Client: The target is a bacterial MqsA family antitoxin from a type II toxin-antitoxin system.

Target sequence: MTGELENDRCYFCNGKLESKPATIPIVKNDTVVVIKNVPAQVCTQCGEAIMNSSIARNVDILLKQAYRLNSQVSVIGYAEALAHAV

Starting minibinder: QRLLKKGLILTMRRFRDKDGNTVLEFTITSKKGEVVVIARFNEDTNILEIEHSKDGKIYKHPAAVIEQDIPNITESIISKAEKVALRVLGLN

Here is the predicted structure of the unmutated complex.
Amino acid sequence: MTGELENDRCYFCNGKLESKPATIPIVKNDTVVVIKNVPAQVCTQCGEAIMNSSIARNVDILLKQAYRLNSQVSVIGYAEALAHAV
Amino acid sequence: QRLLKKGLILTMRRFRDKDGNTVLEFTITSKKGEVVVIARFNEDTNILEIEHSKDGKIYKHPAAVIEQDIPNITESIISKAEKVALRVLGLN
């Protein structure tokens, strides 16, 4: 048992999850980073984009890299950026 | 308020993790002192991670990104953690 109990239901509202790419905009300290085409499950009821821990860790890596570039606005593709980060 | 009527206590702490991120951690405990839910919100990445304990084992929920333009982000996170705690305990 790996301790994984998640299924196709949103933990916040119990709505149905739909697997599709998500666009994730992050605003911090006058910096905007938009990560496109993130693998996610999007709740059809509340709209939350849900990621497994591996995807979430990759998003964290990409955001940290984007912040190091000191650009005011960054728009990056998840798969493209991740391939260059590894 | 709702958690107190159900015998649950919510606490919060703020700390820096080993990567230098600022993390808001919300913990919901039972009257017996058992941890029911831990929600960790990374203020630098806007990623929310929630885990819960059931029968002595730790279960991790898929992570979510919390959009920054939501008014009162702290209340939103607390509400999400409360909903998970009530579901785990079978109270809603």
């Amino acid at each position: 048992m790996t301790g994984e109990l998640e299924n196709d239901r949103c933990y916040f509202c119990n709505g149905k999850l739909e697997s599709k790419p998500a666009t994730i905009p992050i605003v911090k300290n006058d910096t905007v980073v938009v990560i496109k085409n993130v693998p996610a499950q999007v709740c059809t009821q509340c709209g939350e984009a849900i990621m497994n821990s591996s995807i979430a860790r990759n998003v964290d890596i990409l955001l940290k890299q984007a912040y190091r570039l000191n650009s005011q606005v960054s728009v990056i593709g998840y798969a493209e950026a991740l391939a260059h980060a590894v | 308020q709702r958690l107190l009527k159900k015998g649950l206590i919510l606490t919060m702490r703020r700390f820096r993790d080993k990567d230098g991120n600022t993390v808001l951690e919300f913990t919901i405990t039972s009257k017996k002192g058992e941890v029911v839910v831990i929600a960790r919100f990374n203020e630098d990445t806007n990623i929310l991670e929630i885990e819960h304990s059931k029968d002595g084992k730790i279960y991790k929920h898929p992570a979510a990104v919390i959009e920054q333009d939501i008014p009162n982000i702290t209340e939103s996170i607390i509400s999400k953690a409360e909903k998970v705690a009530l579901r785990v305990l079978g109270l809603n």

Consultant: All structures and binding effects here are computed, not measured.

Client: Round one changes the binder's proline 62 to tyrosine. This strand proline rests against target Ile50. What happens?

Consultant: Computed binding goes up, making this the template for further changes. Tyr62 packs against target Met51, Asn52, Ser53 and Ala56 and forms a backbone hydrogen bond with Met51. Replacing proline frees a backbone NH and adds a broad ring, and both probably help.

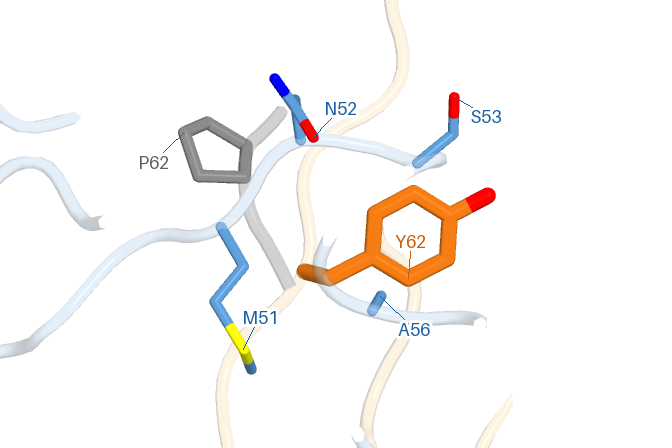
Proline 62 to tyrosine near target Met51, Asn52, Ser53 and Ala56, with the old side chain gray, the new orange and target residues blue. The close-ups each come from a single predicted structure, whose polar contacts are dashed; the text follows the consensus of the predictions, so the two can differ.

Client: What about lysine 57 to tryptophan? The lysine only grazes target Met1.

Consultant: Predicted affinity falls, so Lys57 stays. No reliable pose emerges, and such a marginal contact doesn't explain why.

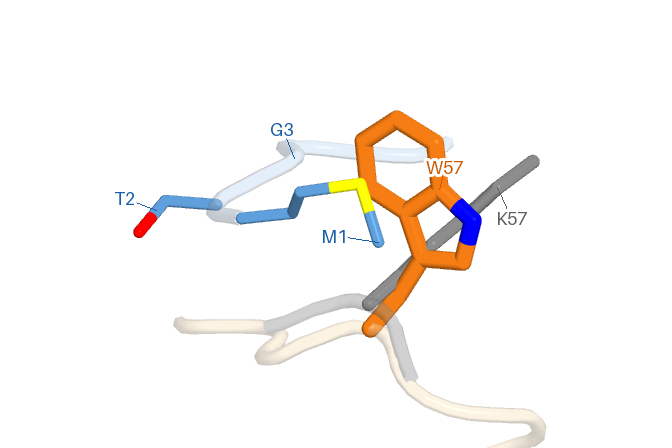
Lysine 57 to tryptophan near target Met1, Thr2 and Gly3.

Client: And isoleucine 70 to valine, where the binder's helix touches target Val27?

Consultant: Computed binding hardly moves, and the template stands. Valine loses the contact while binder Ile66 picks up target Pro25, so Ile70's packing seems dispensable.

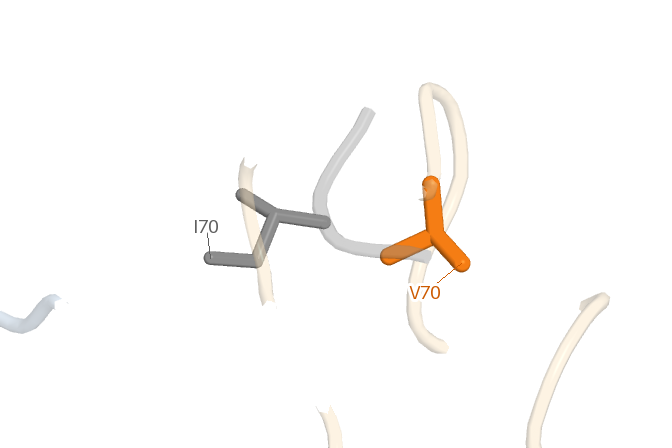
Isoleucine 70 to valine, with no target residue close enough to draw.

Client: Alanine 64 to glutamate? The alanine sits against target Ile26.

Consultant: That is expected to hurt badly, so we keep alanine. The pose becomes uncertain; a long, charged side chain probably fits poorly against this hydrophobic spot.

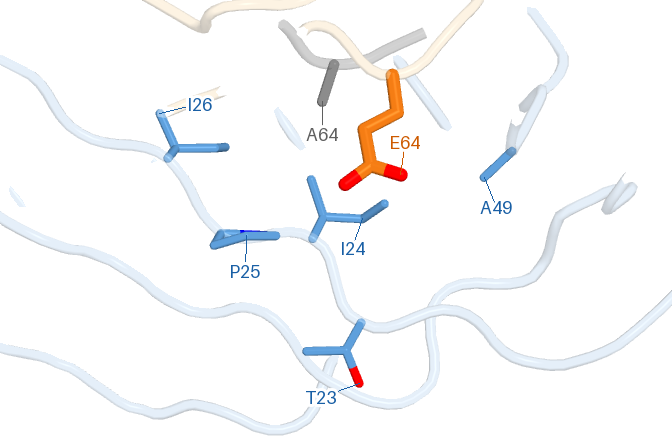
Alanine 64 to glutamate near target Ile24, Pro25, Ile26 and Ala49.

Client: Arginine 87 to phenylalanine? From the helix, the arginine hydrogen-bonds to target Cys10's backbone.

Consultant: Predicted affinity rises, and Phe87 joins the template. It packs on target Tyr11, and that aromatic contact apparently outweighs the lost hydrogen bond. Elsewhere, binder Gln68 replaces Glu67 and Ile70 against target Val27.

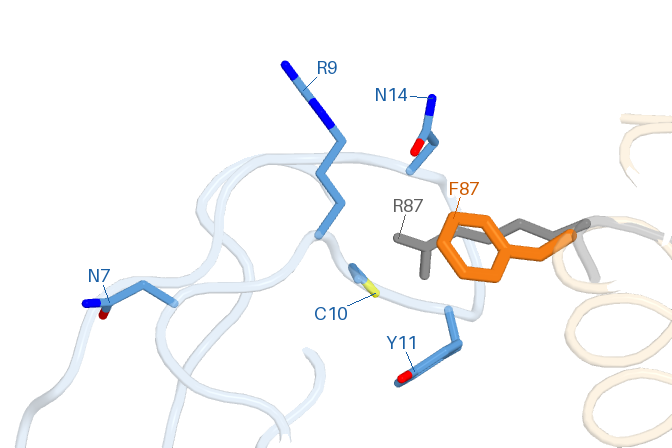
Arginine 87 to phenylalanine near target Arg9, Cys10 and Tyr11.

Client: How about lysine 80 to proline with lysine 83 to arginine? Both lysines lie against target Phe12, and Lys80 forms a salt bridge with target Glu48.

Consultant: Computed binding drops sharply, and both lysines stay. There is no trustworthy pose. Proline cannot make the salt bridge and may distort the helix, but neither change is tested alone.

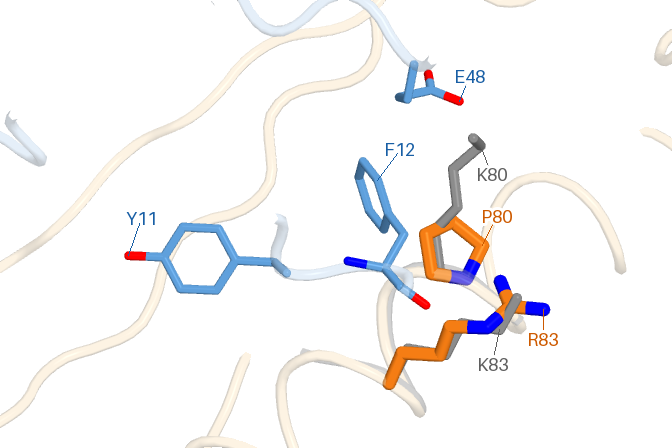
Lysine 80 to proline and lysine 83 to arginine near target Tyr11, Phe12 and Glu48.

Client: Back at the contact with target Ile26, what does alanine 64 to arginine do?

Consultant: Predicted affinity falls steeply, again without a dependable pose, so Ala64 remains. Both charges fare badly, suggesting this site wants something small and nonpolar.

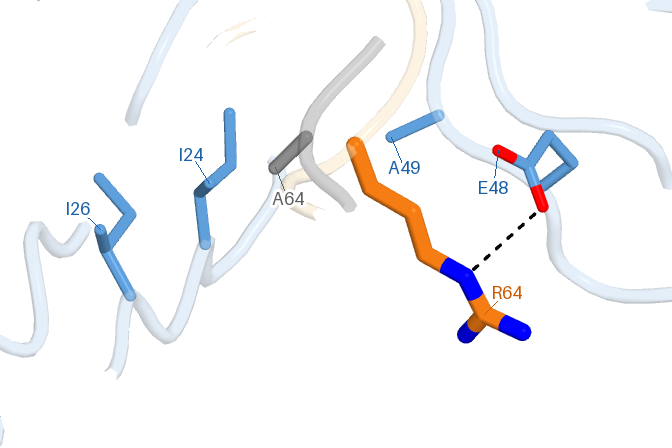
Alanine 64 to arginine near target Ile24, Ile26, Glu48 and Ala49.

Client: Histidine 52 to methionine? This strand histidine leans on target Tyr11.

Consultant: It is expected to hurt a great deal, and we keep histidine. With no convincing pose, I can only infer that a flexible chain substitutes poorly for a flat, polar ring.

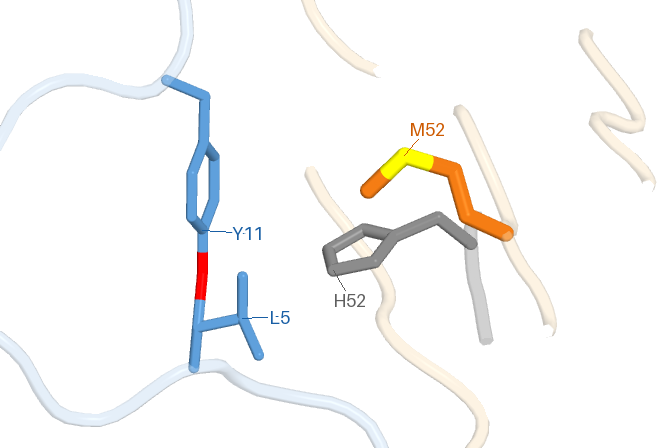
Histidine 52 to methionine near target Leu5 and Tyr11.

Client: What about aspartate 44 to phenylalanine with histidine 52 to aspartate? Asp44, in a loop, brushes target Lys28 and Tyr67, while His52 meets Tyr11.

Consultant: Computed binding goes far down, so the template is unchanged. No clear pose forms. Losing the histidine ring could be enough, given the methionine result, but Phe44 may contribute.

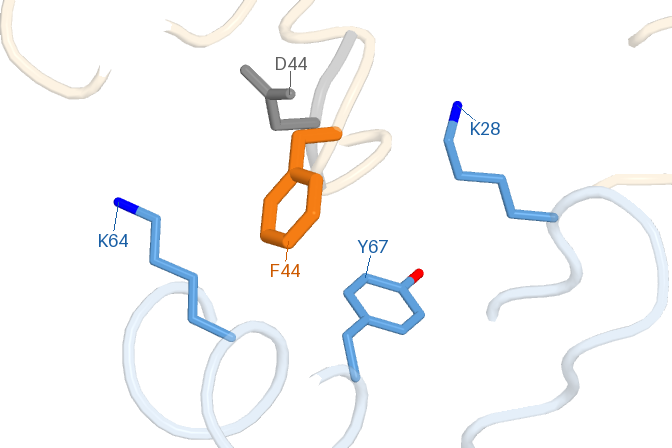
Aspartate 44 to phenylalanine near target Lys28, Lys64 and Tyr67.

Client: Asparagine 21 to glycine? The asparagine hydrogen-bonds to target Lys64.

Consultant: Predicted affinity falls, and Asn21 stays. Glycine makes no lasting contact, and binder Thr45 also loses Lys64. The hydrogen bond may help hold that edge in place.

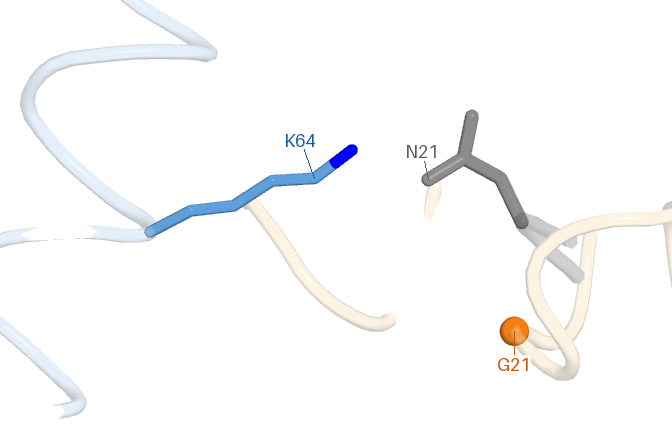
Asparagine 21 to glycine near target Lys64.

Client: Histidine 61 to leucine? This strand residue touches target Tyr11 and Ile50.

Consultant: Computed binding goes up strongly, giving a new template. Leucine has the same partners, so the contacts alone don't explain it. A fully nonpolar side chain likely suits this hydrophobic patch better.

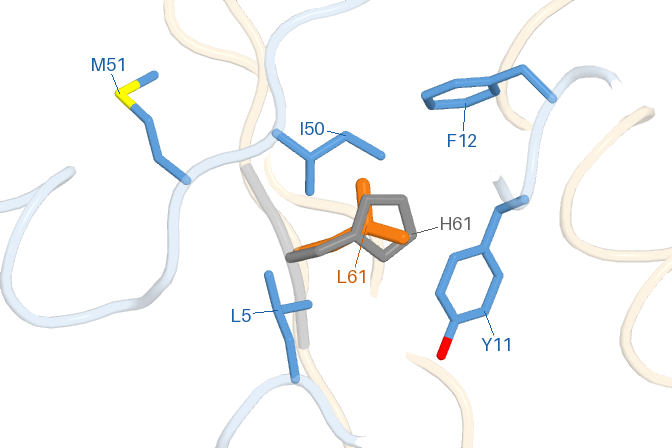
Histidine 61 to leucine near target Leu5, Tyr11, Phe12, Ile50 and Met51.

Client: And isoleucine 66 to histidine with valine 84 to alanine? Ile66 skims target Pro25 from a loop; Val84 packs on Tyr11 and Phe12 from the helix.

Consultant: Predicted affinity is about level, so neither is adopted in this round. His66 only grazes target Pro25 and Glu48. Ala84 keeps Tyr11 but loses Phe12, while binder Val88 reaches Tyr11. The changes could be neutral or could cancel.

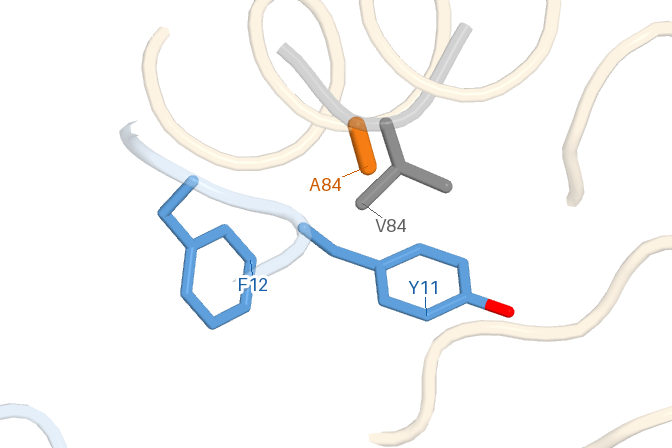
Valine 84 to alanine near target Tyr11 and Phe12.

Client: Alanine 63 to threonine? The alanine lightly touches target Glu48, Ala49 and Met51.

Consultant: This is expected to hurt severely, and alanine stays. Thr63 makes a backbone hydrogen bond with target Met51 and packs on Met51 and Ala56, but the binder shifts. Its Ile50, His52 and Leu61 lose target Phe12, Tyr11 and Ile50, respectively. The branched side chain probably disturbs packing worth more than it adds.

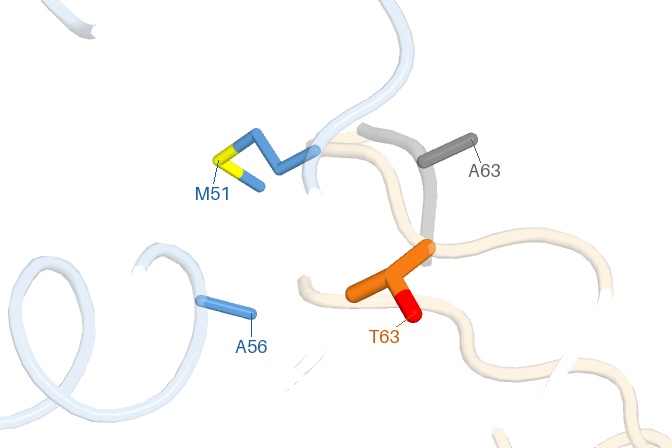
Alanine 63 to threonine near target Met51 and Ala56.

Client: What about tyrosine 59 to phenylalanine with valine 84 to alanine? Tyr59 has no consistent target contact; Val84 meets target Tyr11 and Phe12.

Consultant: Computed binding goes up, and both enter the template. Phe59 makes no firm contact either. Ala84 retains Tyr11, binder Leu61 gains Phe12, and Val88 gains Tyr11. Alanine may let its neighbours settle closer, but its earlier pairing brings no gain, so neither change gets sole credit.

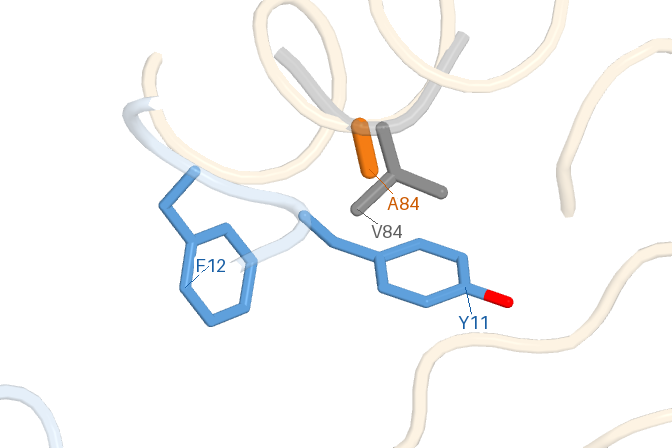
Valine 84 to alanine near target Tyr11 and Phe12.

Client: Aspartate 19 to glutamate? This loop residue has no regular partner on the target.

Consultant: Predicted affinity is essentially unchanged, so Asp19 stays. Glutamate forms a salt bridge with target Lys64 but also approaches the negative Asp60, and the effects may offset each other.

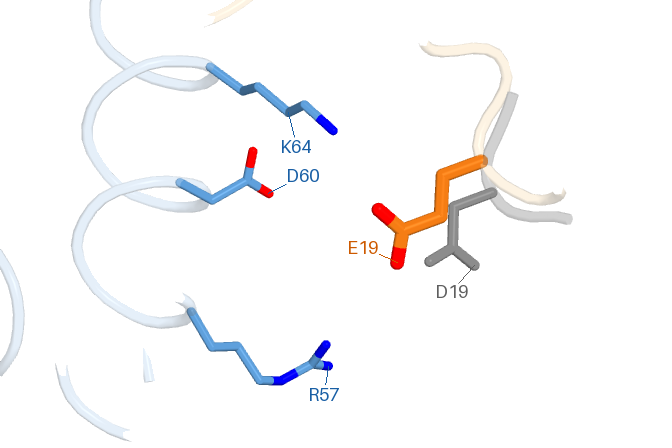
Aspartate 19 to glutamate near target Arg57, Asp60 and Lys64.

Client: Isoleucine 66 to leucine? The isoleucine now packs on target Pro25.

Consultant: Computed binding goes down, and we keep Ile66. Leucine touches Pro25 too, so the contacts leave this unexplained.

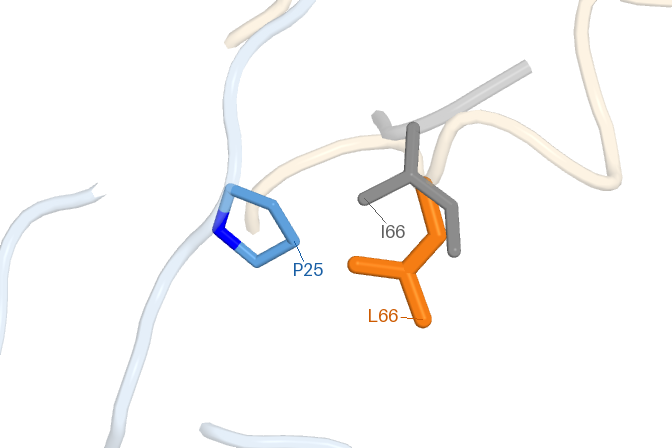
Isoleucine 66 to leucine near target Pro25.

Client: Which design comes out best?

Consultant: The template carrying Phe59, Leu61, Tyr62, Ala84 and Phe87. Its predicted affinity is far above the starting design's, and its interface is modelled with confidence.

Its sequence: QRLLKKGLILTMRRFRDKDGNTVLEFTITSKKGEVVVIARFNEDTNILEIEHSKDGKIFKLYAAVIEQDIPNITESIISKAEKAALFVLGLN

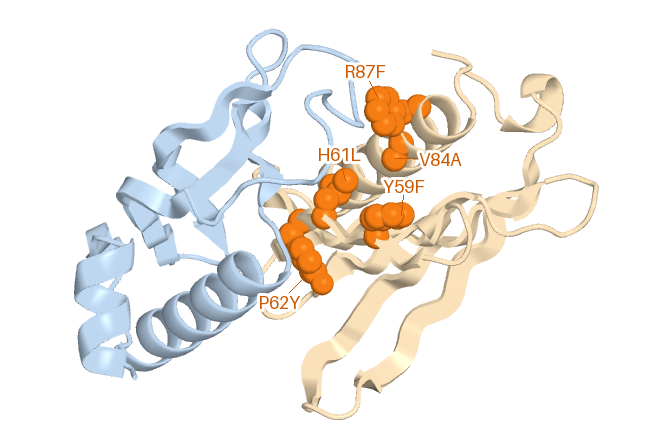
The final complex, with the target pale blue, the binder pale orange and side chains that differ from the start as orange spheres.

Client: So what does this target want from a binder?

Consultant: The predictions favor largely nonpolar packing around target Tyr11, Phe12 and Ile50, with leucine at binder position 61 and phenylalanine at 87. Binder position 52 prefers histidine, which hydrogen-bonds to Tyr11 in the final model. At 62 they favor tyrosine, with its backbone bonded to target Met51, followed by small alanines at 63 and 64 and isoleucine at 66. They also favor keeping binder Asn21 against target Lys64, and the lysine pair at 80 and 83 by target Phe12 and Glu48.

They argue against long, charged residues at 64, threonine at 63, tryptophan at 57 and, probably, proline in the helix. An added contact is not expected to help if it displaces the central packing or brings like charges together.